# A nanobody interface with a thioredoxin-like protein

The target is a thioredoxin-like fold domain-containing protein from the Parcubacteria group, possibly one domain of it: MAVVLQEISVPGCVDCARFKKLWVEKLSKEFSDAQFEEISAIEPEGQELVARHGIMASPGIVINGELFSVGPVNEKALREKLKRSSNNE

The starting binder is a 122-residue nanobody: QVQLVESGGGSVQPGESLRLSCQASGRIFRYATMAWYRQAPGKQRELVARINAGGDTTYGDSAWGRFTISRDNTRNTVYLQMTSLNVEDTAVYYCNGRLGFFNAPDFSLEYWGRGTQVTVSS

Modelled complex:
């Protein structure tokens, strides 16, 4: 079952740029089957996700429809979550 | 989908009271600053009352002493209790929610309801 990661970003967000670099340079290679969607909070879909999940810090990270984190992303915790979500245990 | 849905508007006579309600969908209510604005024909939209997530309130000049904003986090609802209404209170009343981001303090999202009409006439 493919993992879908949605990153809800806001304009000018330093932590969002930091996460995107982490994803592009490392995690997308480790989890090559995972789908990545970057969604701006200013777009209707982003506004809906912010409201649905109560996203109070950027980026918001939603994995397979479940809120994983808000604000600066913990690389270790995210890697472990992706391992559990991408296949198997 | 995010929705702010107002209710409780209507027509009343001067001196009467009304209670407006605004129910929010989703999880923004607990974290948002909620407010009531109003707009009378030919006038600019103006703040009536604001209540932040912690319960701190601010009132516009037109509402001071007569209106009370409150929130019920278990029902995701913000209220405006209006007393001593007069003809100058006739307006469309709009529910507003503003959601800030702790690590992006210059950015916020704003959500508006469709409004509810309040008419005060003899």
């Amino acid at each position: 079952m493919a993992v879908v990661l949605q990153e809800i970003s806001v304009p000018g967000c330093v932590d969002c740029a930091r996460f995107k670099k982490l994803w592009v340079e490392k995690l997308s290679k480790e989890f090559s089957d995972a789908q990545f969607e970057e969604i701006s909070a200013i777009e209707p879909e982003g506004q809906e996700l912010v409201a649905r999940h109560g996203i109070m810090a950027s980026p918001g990270i939603v994995i397979n429809g479940e809120l994983f984190s808000v604000g600066p992303v913990n690389e270790k915790a995210l890697r472990e979550k992706l391992k559990r979500s991408s296949n198997n245990e | 989908q995010v929705q702010l849905v107002e209710s409780g508007g209507g027509s009343v006579q001067p001196g009467e009271s009304l209670r407006l309600s605004c129910q929010a969908s989703g999880r923004i209510f607990r974290y948002a600053t909620m407010a009531w604005y109003r707009q009378a024909p030919g006038k600019q939209r103006e703040l009536v009352a604001r209540i932040n997530a912690g319960g701190d309130t601010t009132y516009g000049d037109s509402a001071w002493g007569r209106f009370t904003i409150s929130r019920d986090n278990t029902r995701n609802t913000v209220y405006l209790q209006m007393t001593s209404l007069n003809v100058e209170d006739t307006a469309v009343y709009y529910c507003n929610g503003r959601l800030g981001f702790f690590n992006a303090p210059d950015f916020s999202l704003e959500y508006w309801g469709r409004g509810t009409q309040v008419t005060v006439s003899s």

Residues are numbered sequentially along each chain, without an antibody scheme. None of these binders has been made or tested; all structures and binding effects are predictions.

The target site combines loop residues Val10 to Cys13, Ala41, Ile42 and Gly54 to Ser58 with helical residues including Asp15, Gln47, Glu48, Val50 and Ala51. The binder's third binding loop, CDR3, covers much of it with Phe101, Phe102, Asn103, Phe107 and Leu109. CDR1 lies beside target Ala51 and Met56. Each variant is built on and compared with the reference, the best design so far.

## Around target Met56

Introducing Tyr31→Phe into the starting binder is predicted to leave binding about the same. Both rings rest against target Met56, and Phe also reaches target Gly54, so the hydroxyl seems dispensable. The reference keeps Tyr31.

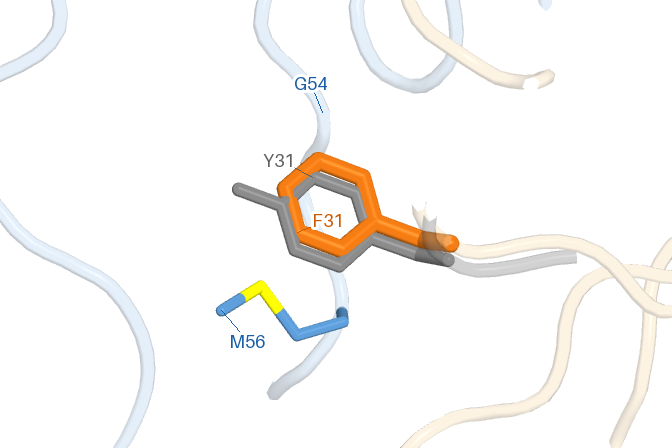
Tyr31→Phe beside target Gly54 and Met56, with the old side chain gray, the new one orange and target residues blue. Each close-up shows one of several predicted models, with close polar atoms joined by dashes; some don't hold up in repeat predictions, and the text doesn't count them.

For Tyr31→Asn, Leu99→Tyr and Leu109→Phe together, the forecast is little change in affinity. Asn31 still touches target Met56, and Tyr99 adds hydrogen bonds to the backbone of target Gly54 and Ile55. However, Phe109 loses target Val50, and binder Asn103 loses its bonds to the side chains of target Asp15 and Ser58. Gains and losses may cancel, and none of the mutations is kept.

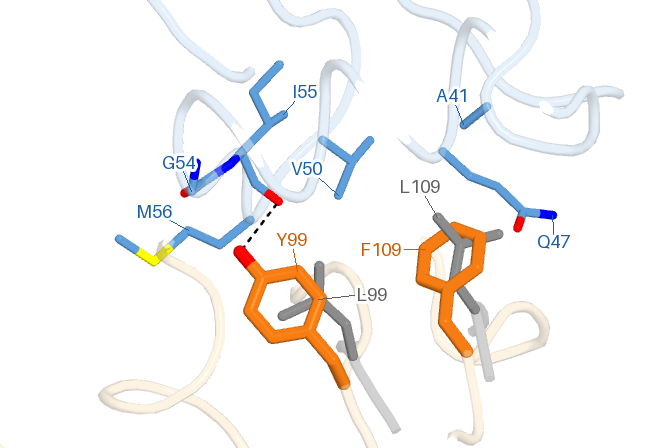
Leu99→Tyr and Leu109→Phe near target Ala41, Gln47, Val50 and Gly54 to Met56.

## CDR3 across the loops and helix

Against the reference, the variant with Gly54→Asn, Ala104→Val and Glu110→Asp wins on predicted affinity. Ala104 only grazes the target, whereas the larger Val sits against target Val10 and Cys13. Binder positions 54 and 110 make no lasting contact before or after. The added nonpolar packing is a plausible cause, but this variant cannot separate the mutations. All three enter the reference.

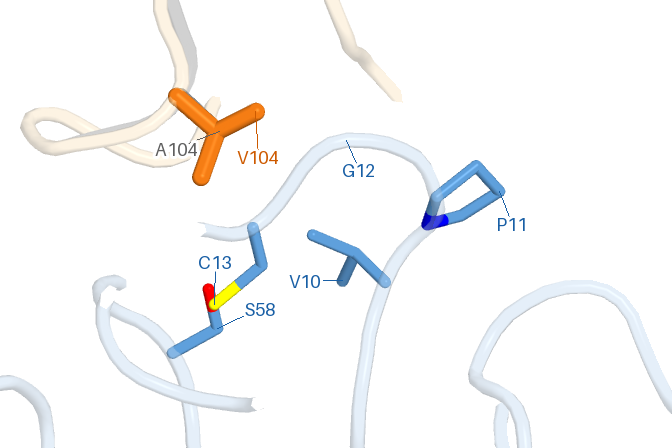
Ala104→Val beside target Val10 to Cys13 and Ser58.

Introducing Leu109→Arg is expected to lower binding sharply. Leu fits against target Ala41, Gln47 and Val50, while the Arg variant cannot be placed reliably on the target. A long, charged side chain probably suits this largely nonpolar patch poorly.

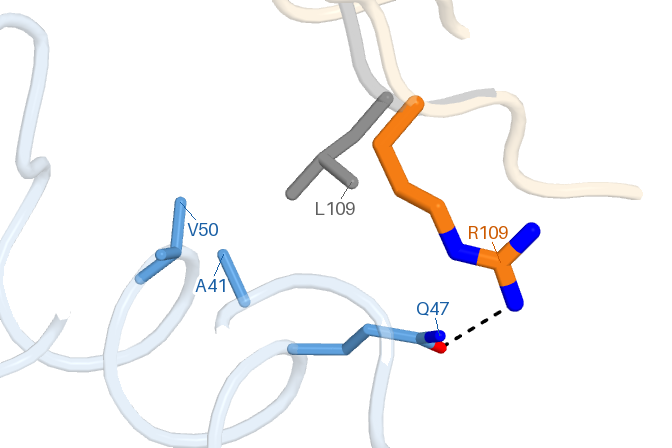
Leu109→Arg with target Ala41, Gln47 and Val50.

Leu109→Phe, now alone, is flagged for a predicted loss of affinity. The ring keeps target Gln47 but gives up Ala41 and Val50, and binder Phe101 and Phe107 shift their contacts. Shape appears to matter as well as hydrophobicity, and Leu109 stays.

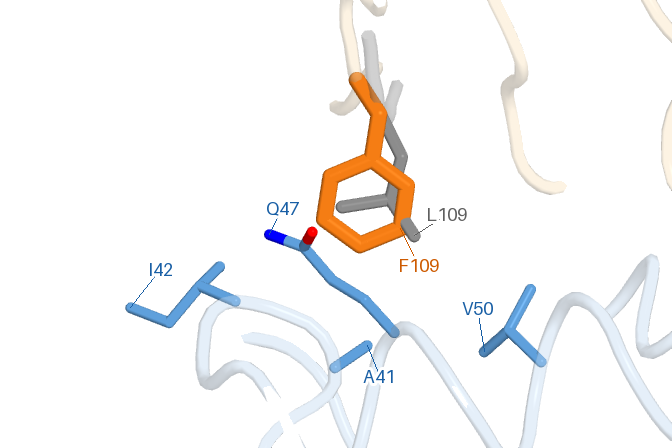
Leu109→Phe with target Ala41, Ile42, Gln47 and Val50.

The variant combining Arg27→Tyr, Phe101→Arg and Leu109→Ile loses heavily to the reference on computed affinity, with no dependable bound structure. In the reference, Arg27 shares a backbone hydrogen bond with target Ala51, and Phe101 nestles among target Val10, Val50, Ile55, Met56 and Ala57. Putting a charge among those nonpolar residues is a likely problem, though the other mutations may share the blame.

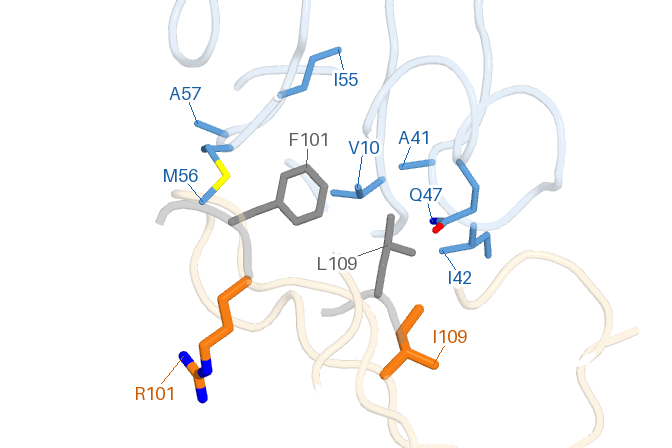
Phe101→Arg and Leu109→Ile among target Val10, Ala41, Ile42, Gln47 and Ile55 to Ala57.

## The CDR1 edge

Introducing Tyr31→His is predicted to leave binding intact. His touches target Met56, as Tyr, Phe and Asn do, suggesting a tolerant position. The reference is unchanged.

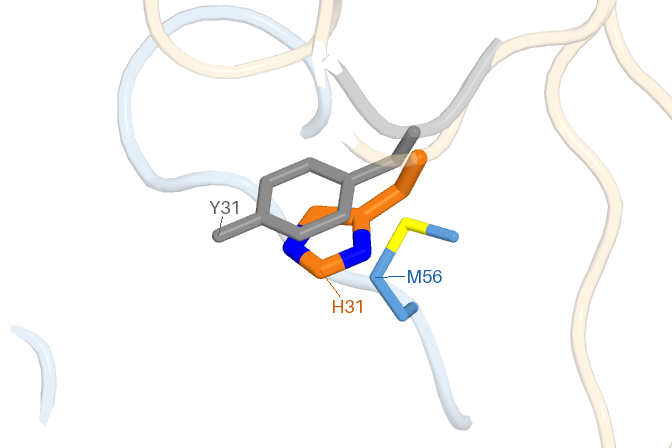
Tyr31→His beside target Met56.

For Ile28→Val, the forecast is an affinity gain. Ile touches only target Ala51, while Val also meets Gly54 and Met56. Binder Arg27 meanwhile loses its backbone bond to target Ala51 and its contacts with target Arg52 and His53. A smaller residue reaching more partners suggests that the loop settles differently. Val28 is carried forward.

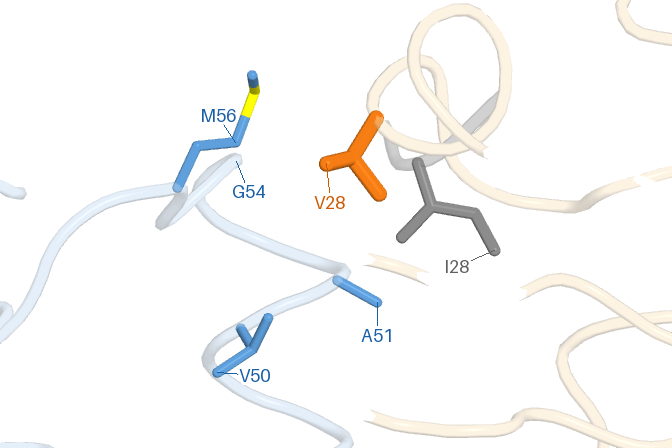
Ile28→Val near target Val50, Ala51, Gly54 and Met56.

## The flanks of the site

Against the new reference, the Val104→Trp variant loses on predicted affinity. Trp retains target Val10 and Cys13 and adds Gly12 and Val14. Touching more residues is no guarantee of a better fit, and the bulky ring may be awkward beside this loop. Val104 stays.

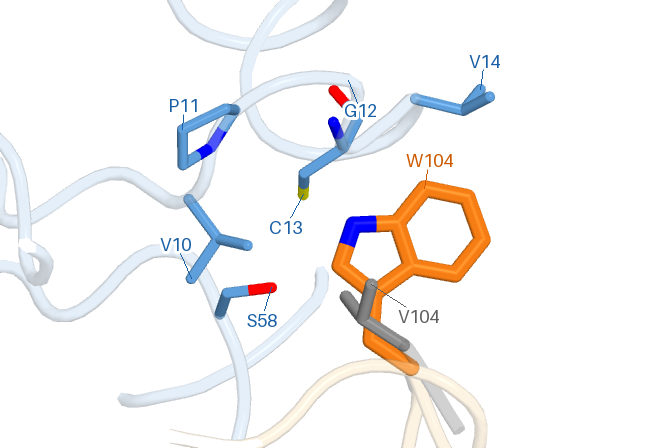
Val104→Trp beside target Val10 to Val14 and Ser58.

Introducing Tyr111→Thr is expected to lower binding. Tyr hydrogen-bonds to the backbone of target Gln47 and lies against target Gln47 and Ala51. Thr makes no persistent contact, probably because it is too short to reach the helix, and binder Leu109 also loses target Ala41. Tyr111 stays.

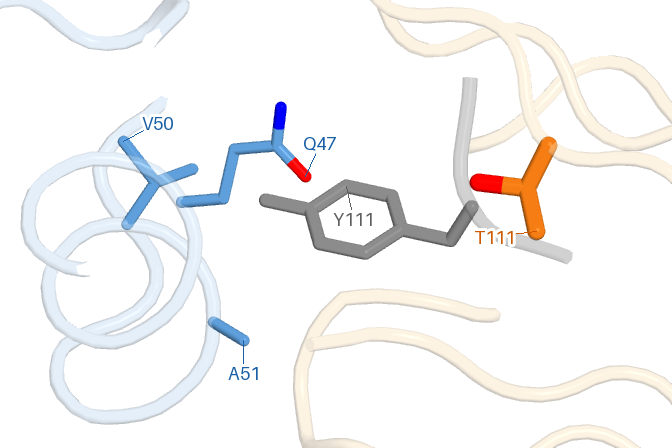
Tyr111→Thr near target Gln47, Val50 and Ala51.

Arg30→Ile registers as a predicted gain in affinity. Neither residue holds a contact with the target, so the contacts do not explain the result. Ile30 joins the reference.

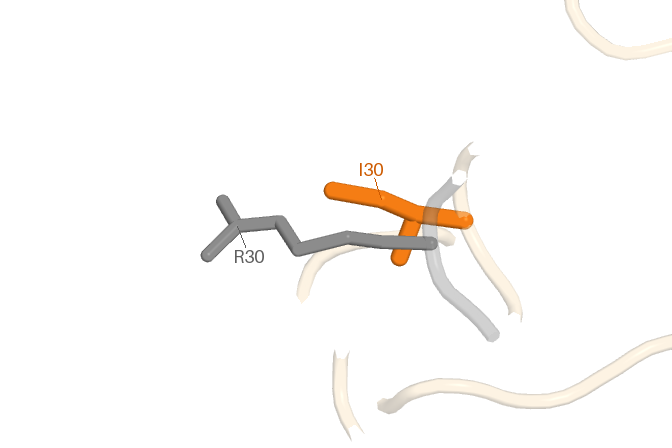
Arg30→Ile, with no target residue near enough to draw.

Against this reference, the Asp110→Glu variant loses on modelled affinity. By now the backbone of Asp110 hydrogen-bonds to target Gln47. Glu only brushes that residue, and binder Tyr111 loses target Ala51. The charge is unchanged, so the shorter side chain may help position the loop. This reversal isolates one of the three mutations adopted together and supports keeping Asp110.

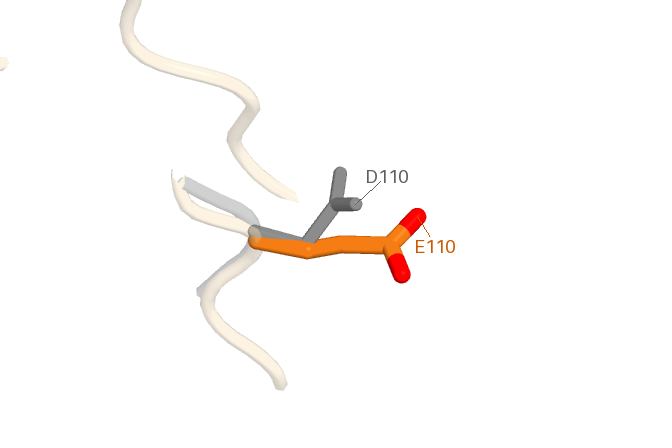
Asp110→Glu, with no target residue close enough to show.

## The central stretch of CDR3

Introducing Val104→Phe is predicted to lower binding greatly. Phe keeps target Val10 and Cys13 and adds Gly12, but binder Phe101 loses target Ile55 and binder Phe107 loses target Pro11. Both aromatics tried here thus trail Val, which stays. Because the larger Trp costs less, size alone cannot be the explanation.

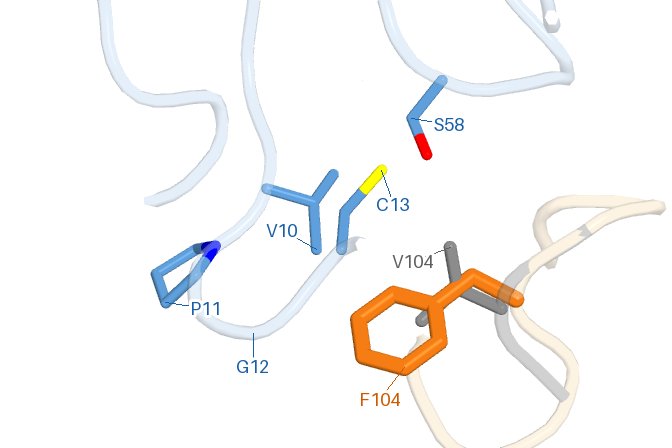
Val104→Phe beside target Val10 to Cys13 and Ser58.

Asn103→Gln is flagged for a large predicted loss of affinity. Asn bridges target Asp15 and the backbone of target Ser58. Gln keeps the backbone bond and adds one to the Ser58 side chain, but lets go of Asp15, while binder Phe102 stops packing against target Met56. The extra methylene probably puts the amide out of register, and Asn103 stays.

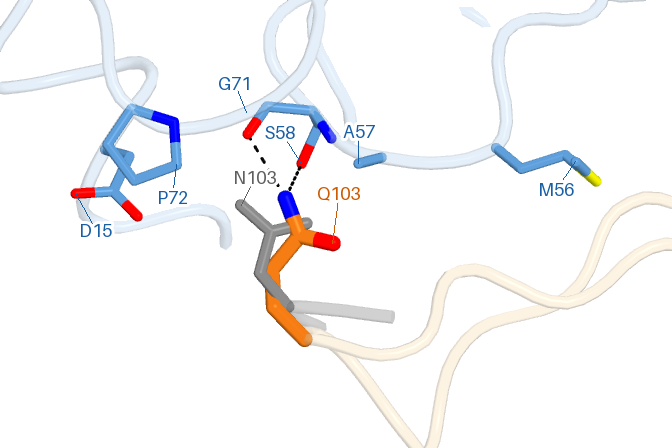
Asn103→Gln near target Asp15 and Met56 to Ser58.

Against the reference, the Phe101→Ile variant loses on computed affinity. Ile keeps target Met56 and Ala57 and adds Ser58, but no longer reaches Val10, Val50 or Ile55. The broad ring seems better able to span this nonpolar surface, and it is retained.

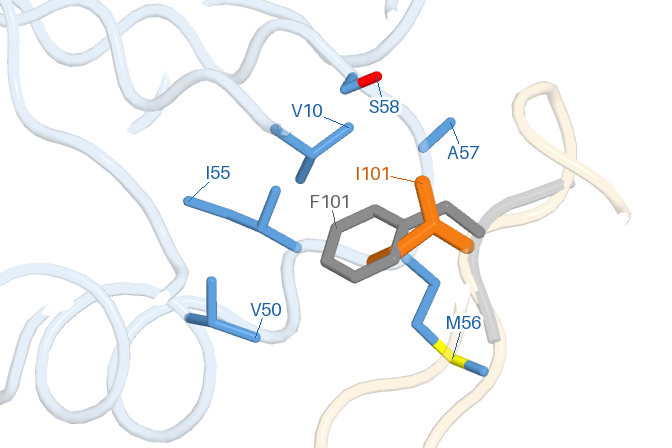
Phe101→Ile among target Val10, Val50 and Ile55 to Ser58.

Introducing Phe107→Ile is expected to leave binding about level. Ile keeps target Val10 while losing Pro11 and Ile42, which suggests those two contacts add little. The reference keeps Phe107.

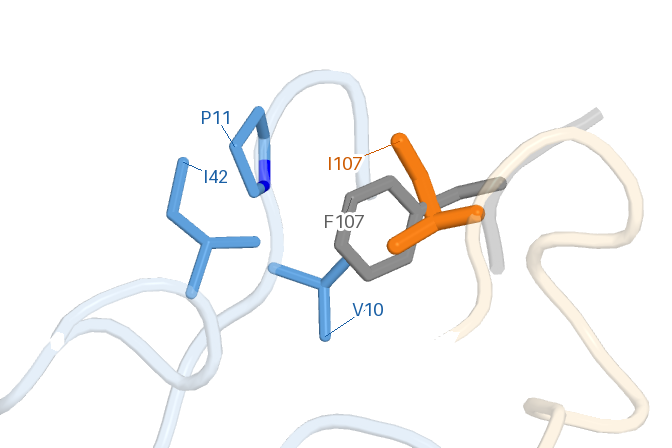
Phe107→Ile with target Val10, Pro11 and Ile42.

For Phe29→His, Leu99→Tyr and Phe107→Trp together, the forecast is a steep affinity loss. His29 gives up a marginal contact with target Ala51, Tyr99 meets target Val50 and bonds to the backbone of target Ile55, and Trp107 trades target Pro11 for Ala41. Elsewhere, binder Val28 loses target Gly54 and Met56, and binder Leu109 loses target Ala41. These disturbances may outweigh the new contacts, but no single mutation can be blamed. None is kept.

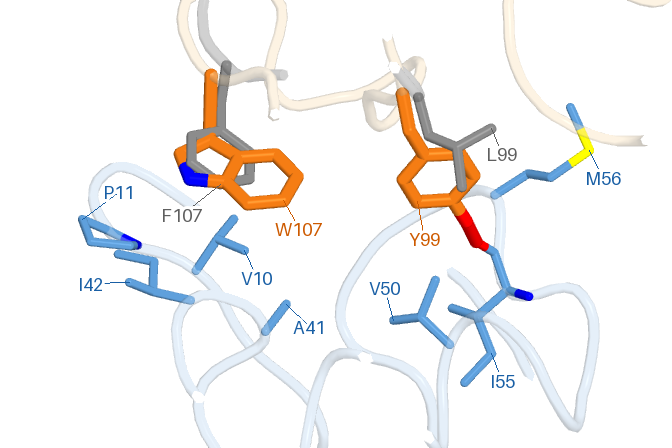
Phe107→Trp and Leu99→Tyr near target Val10, Pro11, Ala41, Ile42, Val50, Ile55 and Met56.

## The whole interface

The best design carries Ile28→Val, Arg30→Ile, Gly54→Asn, Ala104→Val and Glu110→Asp. It is predicted to bind far better than the start, and its interface is modelled with confidence.

Its sequence is: QVQLVESGGGSVQPGESLRLSCQASGRVFIYATMAWYRQAPGKQRELVARINANGDTTYGDSAWGRFTISRDNTRNTVYLQMTSLNVEDTAVYYCNGRLGFFNVPDFSLDYWGRGTQVTVSS

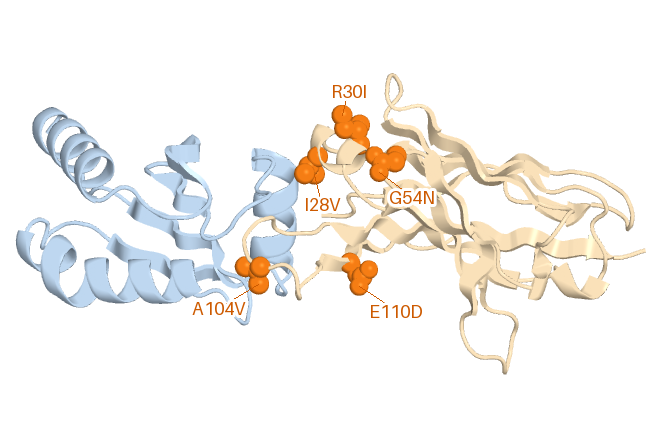
The final complex, with the target pale blue, the binder pale orange and side chains that differ from the start as orange spheres.

The predictions favor a binder whose CDR3 fits nonpolar side chains closely to the target. That means an aromatic Phe101 spanning target Val10, Val50 and Ile55 to Ala57, Leu109 against target Ala41 and Val50, and a compact Val104 beside target Cys13. Hydrogen bonds frame this packing: the backbone of binder Phe102 pairs with target Met56, the short amide of Asn103 links target Asp15 and Ser58, and binder Asp110 and Tyr111 hold target Gln47.

In CDR1, the predictions prefer the small Val28 and, for reasons the contacts do not reveal, Ile30. Binder position 31 tolerates several side chains, and position 107 accepts Ile. The changes to avoid are aromatics at 104, Arg or Phe at 109, longer side chains at 103 or 110, smaller ones in place of the rings at 101 or 111, and probably a charge at 101.